# Reshaping a minibinder for isoleucyl-tRNA synthetase

Let's begin with the surface the binder covers. Part of it is formed by helices, where hydrophobic side chains lie among charged ones, and beside them runs a stretch of short strands and loops. It belongs to isoleucyl-tRNA synthetase from Gammaproteobacteria, the enzyme that attaches isoleucine to its tRNA.

Here is the target sequence: MRFWDELLKVRGEVNKVIEQARADKKVGGSLEAAVTLYAEPELSAKLTALGDELRFVLLTSGATVADYNDAPADAQQSEVLKGLKVALSKAEGEKCPRCWHYTQDVGKVAEHAEICGRCVSNVAGDGEKRKFA

And here is our starting minibinder, 93 residues long: SKKELKKEIKKMFKDFEELFEYEFPDAKKEVKKAMKKLEKVEDKDLKKFFEKDMKKFFKKALKKLNKKQKKEAKRMYRIQKHMLEEMFKQLDQ

Predicted complex (target, then binder):
Amino acid sequence: MRFWDELLKVRGEVNKVIEQARADKKVGGSLEAAVTLYAEPELSAKLTALGDELRFVLLTSGATVADYNDAPADAQQSEVLKGLKVALSKAEGEKCPRCWHYTQDVGKVAEHAEICGRCVSNVAGDGEKRKFA
Amino acid sequence: SKKELKKEIKKMFKDFEELFEYEFPDAKKEVKKAMKKLEKVEDKDLKKFFEKDMKKFFKKALKKLNKKQKKEAKRMYRIQKHMLEEMFKQLDQ
Repeated sequence: MRFWDELLKVRGEVNKVIEQARADKKVGGSLEAAVTLYAEPELSAKLTALGDELRFVLLTSGATVADYNDAPADAQQSEVLKGLKVALSKAEGEKCPRCWHYTQDVGKVAEHAEICGRCVSNVAGDGEKRKFA
Repeated sequence: SKKELKKEIKKMFKDFEELFEYEFPDAKKEVKKAMKKLEKVEDKDLKKFFEKDMKKFFKKALKKLNKKQKKEAKRMYRIQKHMLEEMFKQLDQ
């Protein structure tokens, strides 16, 4: 299976979990969500290679990859990708007014107290290091 | 399937509606119009609808954003658009 095909399946499974959470009033949209992908080793390695860009593919404030066997009991088993379980939580921290992502580092740089650390780096620093996009 | 593509297009509109809620308060009305159109779009026209109506919505949203917000929004839009384009390619195979 091509990695793009796997990535689209992962995204689809995450979208199902997010839409259920939206219907249950747990989140207002994808950016209020943080997800953890509990994946078997081969899929885990591929997802980890995306680094920070995984959250942009999923359009969530957080995206973490963990071992399949570490999944908590309430993680959702994917029927499309049997080596994947998805857990969702409400993203922690505050919404950055510049990039709309929820992070815990909003206001932690005194000179730019209203925005998150990533946006401070892009405004005043060297910017983000990018691996794929 | 075309049903899943419609769900994905609907989700993309709703996500950007909520994301821009403060900057673009008319987004809810624009998304409602787009969703009513989507209900009537035939499967053969679904890609054309996505390309035209999503781009139209996003261009309106960009007019409400400052320069730095535009940069962030364009990145998110480009990635989501690419994902949907890959889904369309899968259906052509």

The binder meets the target mainly through its first and fourth helices. However plausible they sound, all the structures and binding effects here are computed, and none is measured. Each variant is made from the best design so far, which I'll call the baseline, and is compared with it.

## 1. Glu8 to Leu and Met83 to Gln

On the binder's first helix, Glu8 forms a salt bridge with target Arg11 and a hydrogen bond with target Asn15. On its fourth, Met83 nestles among the target's Trp4, Leu8, Arg11 and Val57.

Together, the swaps seem to diminish predicted affinity sharply, so we keep the starting design. No reliable bound arrangement emerges, leaving no new contacts to inspect. Losing a charge pair could hurt, as could putting an amide in hydrophobic surroundings, but we cannot separate the two.

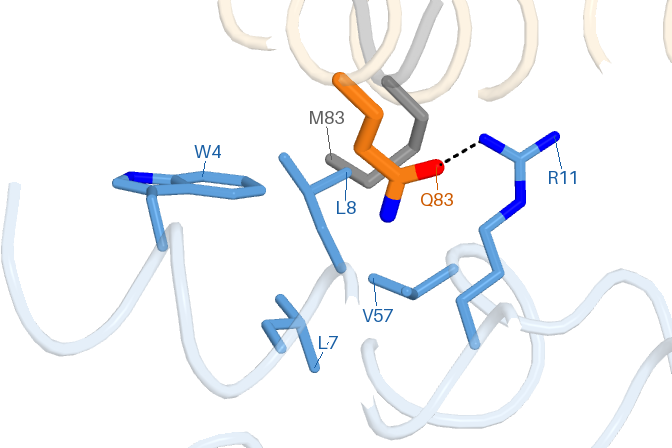
Met83 to Gln, with the old side chain gray, the new one orange, and target Trp4, Leu7, Leu8, Arg11 and Val57 blue. The close-ups each come from a single predicted structure, whose polar contacts are dashed; the text goes by what most predictions agree on, which may be fewer bonds.

## 2. Lys11 to Leu and Gln69 to Glu

Binder Lys11, on the first helix, hydrogen-bonds to target Asn15 and Ser30. Binder Gln69, on the fourth, hydrogen-bonds to the target's Pro97 backbone and touches its Arg98 and Trp100.

This variant's modelled binding falls far short of the baseline, and we set it aside. Again, its placement is uncertain. Leucine cannot make lysine's hydrogen bonds, and glutamate cannot donate one to a backbone carbonyl, so either swap may be responsible.

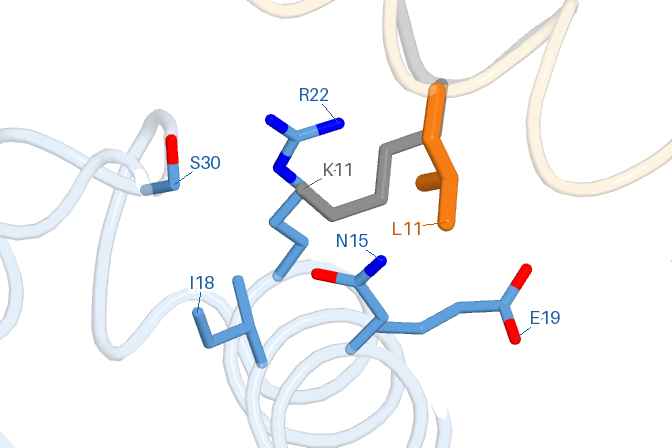
Lys11 to Leu beside target Asn15, Ile18, Glu19, Arg22 and Ser30.

## 3. Asp15 to Thr and Glu23 to Asn

Both sit on the binder's first helix. Asp15 pairs with target Arg22 and hydrogen-bonds to target Ser30, while Glu23 hydrogen-bonds to target Trp100.

Against the target, these swaps make for an essentially unchanged binder in the prediction, and the baseline stays. Thr15 rests against the target's Leu31 and Leu59, and Asn23 only grazes its Pro97 and Trp100. New nonpolar contact may offset the lost polar bonds.

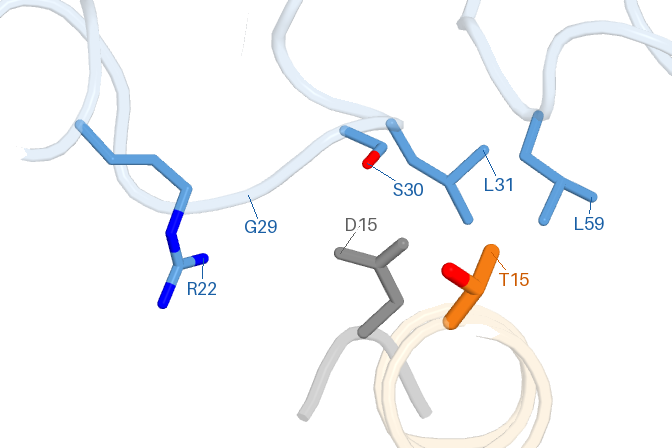
Asp15 to Thr among target Arg22, Ser30, Leu31 and Leu59.

## 4. Glu4 to Lys

Glu4, early in the binder's first helix, has no lasting contact with the target.

Reversing its charge seems to leave predicted affinity intact, and the swap is not kept. Lys4 makes no stable contact either, which probably explains the indifference.

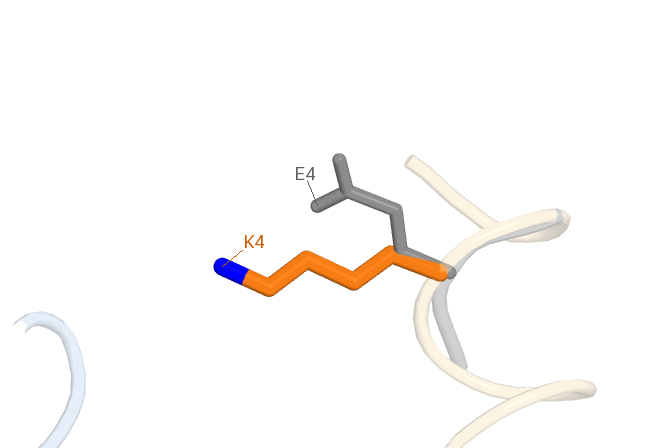
Glu4 to Lys, with no target residue near enough to draw.

## 5. Glu23 to Trp and Met87 to Ile

Binder Glu23 lies against target Trp100 and hydrogen-bonds to it. Met87, on the binder's fourth helix, touches target Leu8.

In predicted binding, this variant underperforms the baseline and is dropped. Each new side chain keeps its predecessor's partner, but the hydrogen bond disappears, and binder Glu86 loses touch with target Leu8. The missing bond may matter, or branched isoleucine may fit less well than flexible methionine.

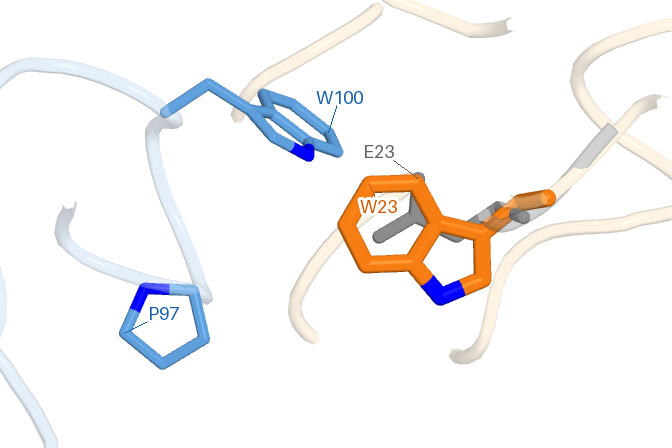
Glu23 to Trp beside target Pro97 and Trp100.

## 6. Lys6 to Arg and Lys32 to Glu

These lysines sit on the binder's first and second helices, and neither engages the target consistently.

The swaps make for a binder predicted to be about as good as before, so the baseline stands. Both new residues stay clear of the target, which likely explains the result, although the backbone of binder Leu19 gains a hydrogen bond to target Lys95.

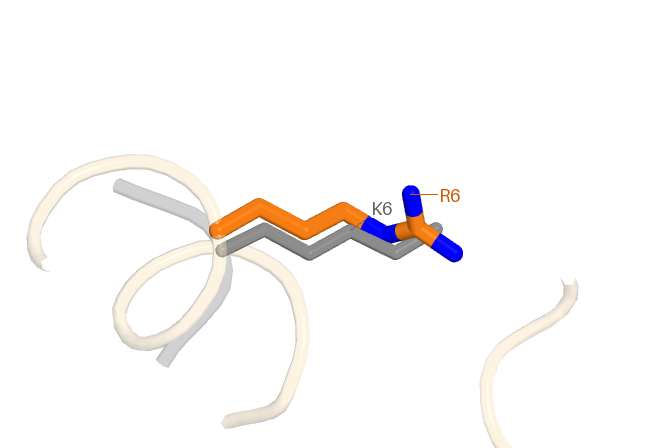
Lys6 to Arg, with no target residue close enough to show.

## 7. Arg75 to Trp

Arg75, on the binder's fourth helix, forms salt bridges with the target's Glu53 and Glu128 and leans on its Phe56. It also lies near the positive charges of target Arg118 and Arg130.

The swap seems to enhance predicted affinity greatly, and it gives us a new baseline. Trp75 settles against target Glu53, Phe56 and Arg130, while binder Glu72 gains a salt bridge to that same Arg130. My reading is that the neutral ring relieves charge repulsion and offers a broad packing surface, more than repaying the lost salt bridges.

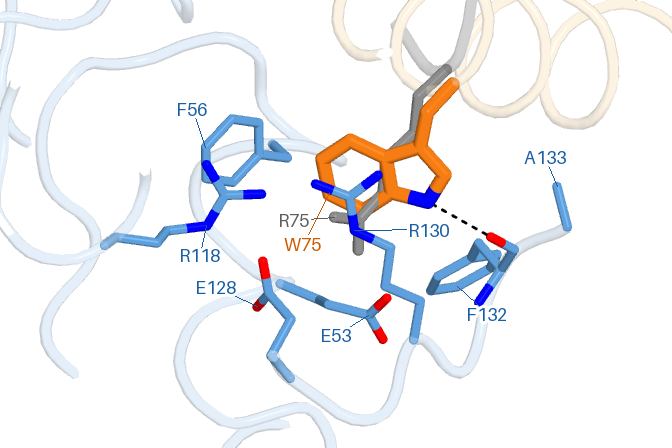
Arg75 to Trp among target Glu53, Phe56, Arg118, Glu128 and Arg130.

## 8. Met12 to Leu and His82 to Arg

Met12, on the binder's first helix, has no regular target partner. His82, on its fourth, rests against target Trp4.

This variant's computed binding outperforms the baseline, and both swaps go forward. Leu12 just brushes target Leu59. Arg82 stays against target Trp4 and adds a hydrogen bond to the backbone of target Phe132. Arginine's reach is an appealing explanation, though the leucine may contribute too.

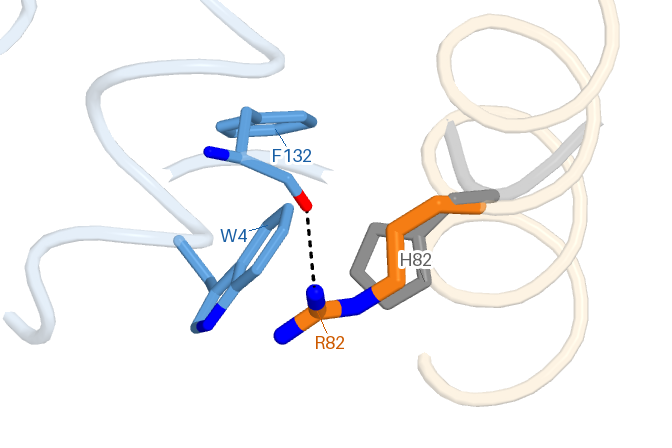
His82 to Arg beside target Trp4 and Phe132.

## 9. Glu72 to His

Glu72, on the binder's fourth helix, now forms salt bridges with the target's Arg98, Arg118 and Arg130, and touches its Cys99 and Trp100.

Against the target, histidine is predicted to make for a far worse binder, so glutamate stays. His72 contacts target Phe56, Arg98, Cys99 and Trp100, but the salt bridges are gone. A mostly neutral ring apparently cannot replace a negative charge in this arginine cluster.

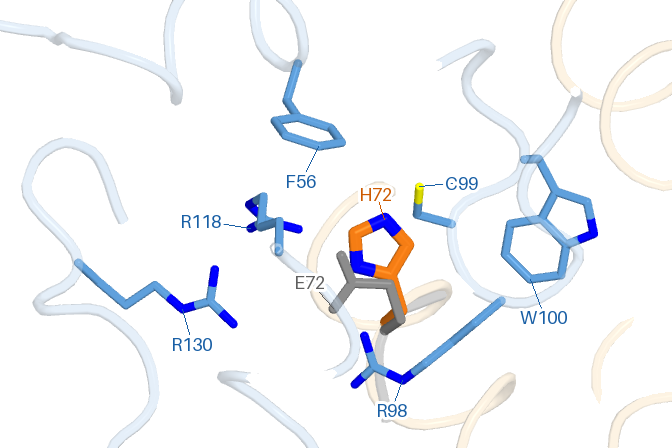
Glu72 to His among target Phe56, Arg98, Trp100, Arg118 and Arg130.

## 10. Glu72 to Arg and Trp75 to Arg

Binder Glu72 pairs with that cluster, and Trp75, a helical turn away, lies against target Glu53, Phe56 and Arg130.

These swaps seem to cut modelled affinity severely, and neither is kept. Arg72 touches target Cys99 and Trp100 without any salt bridge, while Arg75 regains one with target Glu53. The likely trouble is positive charge facing a positive patch. Since we are also undoing Trp75, position 72 cannot take all the blame.

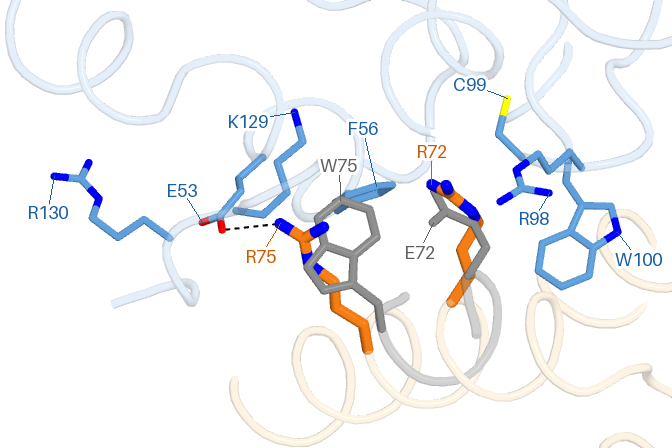
Glu72 to Arg and Trp75 to Arg near target Glu53, Phe56, Arg98, Trp100 and Arg130.

## 11. Leu19 to Ile and Gln69 to Phe

Leu19, on the binder's first helix, touches target Leu31 and Trp100. Binder Gln69 hydrogen-bonds to the backbone of target Pro97.

The variant's predicted binding trails the baseline by a wide margin, so we discard it. Ile19 keeps leucine's contacts, while Phe69 lies against target Pro97 and Arg98 without the hydrogen bond. Binder Glu18 also loses contacts with target Ser30, Leu31 and Lys95. I suspect the loss of glutamine, but isoleucine could be disturbing its neighbour.

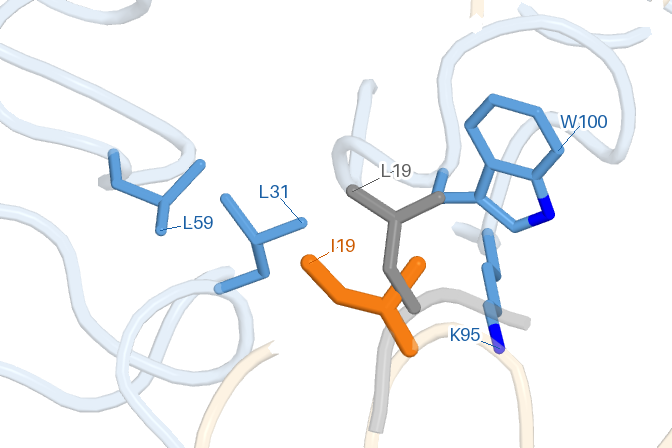
Leu19 to Ile among target Leu31, Leu59, Lys95 and Trp100.

## 12. Lys11 to Gln and Glu72 to Gln

Binder Lys11 hydrogen-bonds to target Asn15 and Ser30, and binder Glu72 holds the target's arginine cluster.

The pair makes for a worse binder in the prediction, and the baseline holds. Gln11 hydrogen-bonds to target Arg22 instead. Gln72 hydrogen-bonds to target Arg98 but forms no salt bridges. Glutamine has nearly glutamate's shape, so this again suggests that charge matters, although the swap at position 11 may share the cost.

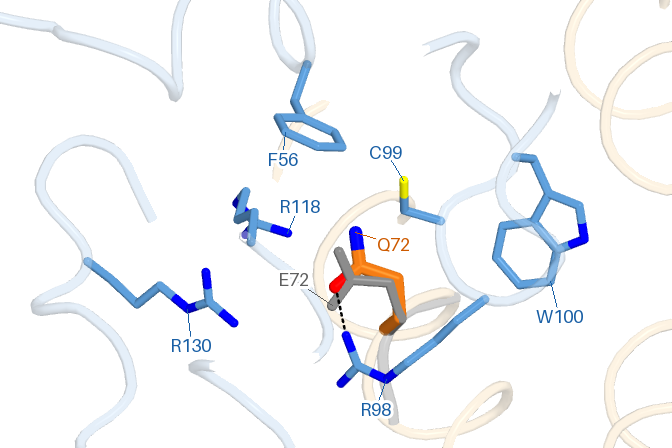
Glu72 to Gln among target Arg98, Cys99, Trp100, Arg118 and Arg130.

## 13. Arg82 to Ala

Binder Arg82 lies along target Trp4 and bonds to the backbone of target Phe132.

Swapping it for alanine seems to diminish computed affinity, so arginine remains. Ala82 loses both interactions and only skims target Phe132. This single swap supports the idea that the long side chain contributes, whether through packing, hydrogen bonding or both.

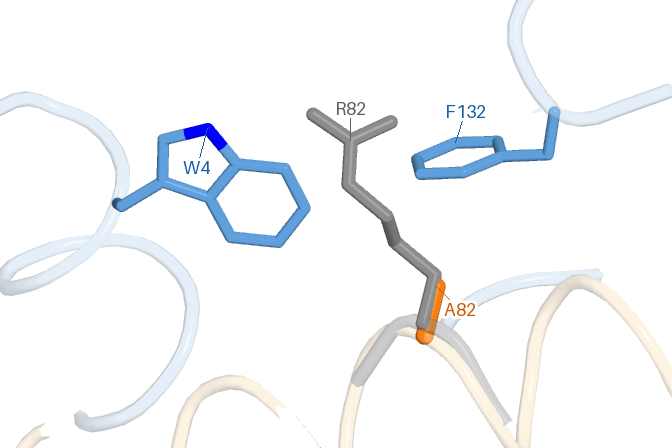
Arg82 to Ala beside target Trp4 and Phe132.

## 14. Glu4 to Lys and Lys14 to Glu

Back on the binder's first helix, Glu4 has no settled partner, and Lys14 makes glancing contact with target Arg22.

This variant's predicted binding outperforms the baseline, and we carry both swaps forward. Lys4 remains unengaged, while Glu14 forms a salt bridge with target Arg22. Glu4 to Lys alone made little difference on an earlier baseline, so the gain probably comes from turning repulsion into attraction at position 14.

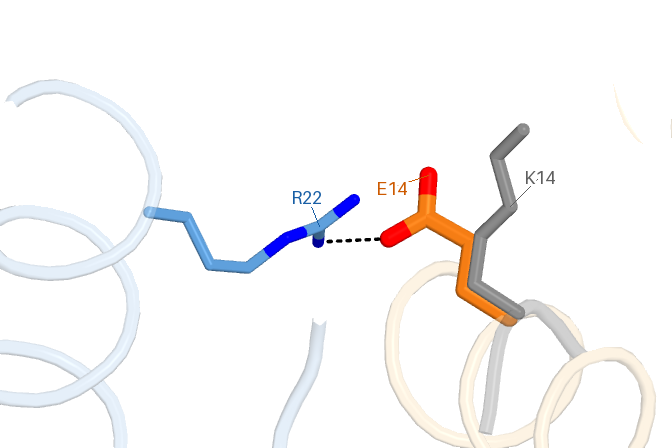
Lys14 to Glu beside target Arg22.

## 15. Leu19 to Phe

Binder Leu19 sits against target Leu31 and Trp100, with its backbone hydrogen-bonded to target Lys95.

Phenylalanine makes for a worse binder as modelled, and leucine stays. Phe19 keeps those contacts, reaches target Leu59 and adds a backbone hydrogen bond to target Trp100. Elsewhere, however, binder Glu23 loses its packing against target Trp100, as does binder Met83 against target Leu8. Perhaps the larger ring nudges the rest of the interface out of place.

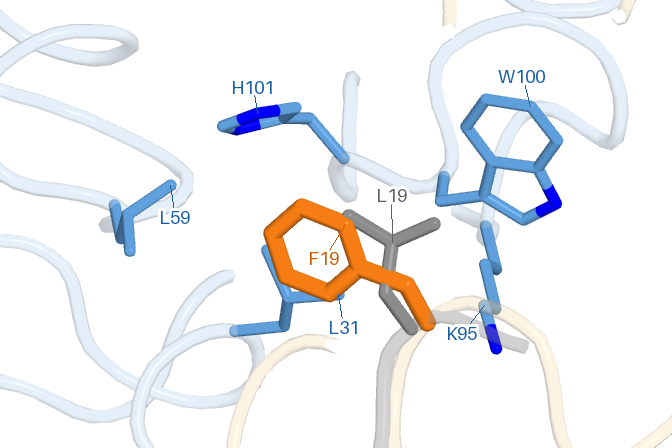
Leu19 to Phe among target Leu31, Leu59, Lys95, Trp100 and His101.

## 16. Phe20 to Gly

Phe20, on the binder's first helix, also touches target Trp100.

This swap seems to lower predicted affinity, and we leave it behind. Gly20 has no lasting target contact, binder Glu23 lets go of target Trp100, and binder Leu19 loses its bond to target Lys95. Removing the ring probably loosens this neighbourhood, and glycine may also weaken the helix.

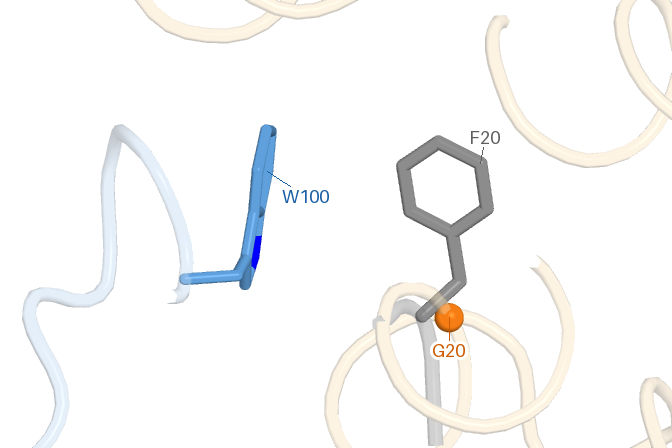
Phe20 to Gly beside target Trp100.

## What this target wants

The best design overall is variant 14, predicted to bind far better than the start. It carries Glu4 to Lys, Met12 to Leu, Lys14 to Glu, Arg75 to Trp and His82 to Arg.

Here is its sequence: SKKKLKKEIKKLFEDFEELFEYEFPDAKKEVKKAMKKLEKVEDKDLKKFFEKDMKKFFKKALKKLNKKQKKEAKWMYRIQKRMLEEMFKQLDQ

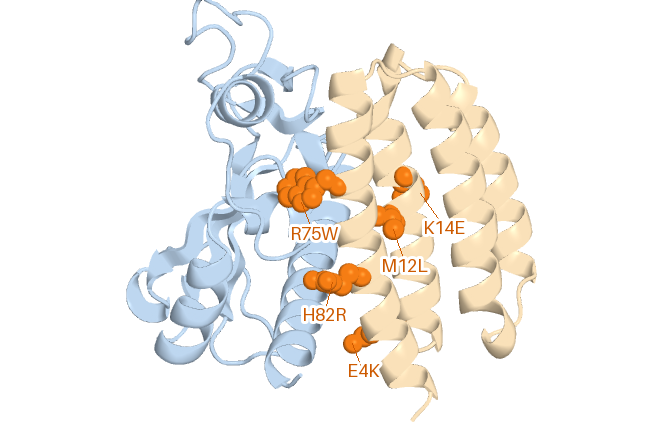
The whole final complex, with the target pale blue, the binder pale orange, and side chains that differ from the start as orange spheres.

Above all, the predictions favor a binder that suits the target's arginine cluster: a negative charge at binder position 72, and a broad, neutral aromatic at 75 against target Phe56. They also favor a long hydrogen-bond donor at 82, reaching target Trp4 and Phe132, and probably an acid at 14, facing target Arg22. Around target Trp100, they prefer the binder's leucine at 19 and phenylalanine at 20.

More tentatively, because these residues changed only in pairs, they favor keeping the binder's polar Glu8, Lys11 and Gln69 and its hydrophobic Met83. Binder positions 4, 6 and 32 appear tolerant.

They warn against neutralizing position 72, pointing positive charges at the target's arginines, and trimming away the side chains at 20 or 82. And they warn against a bulky ring at 19, where a residue can touch more of the target and still lower predicted affinity.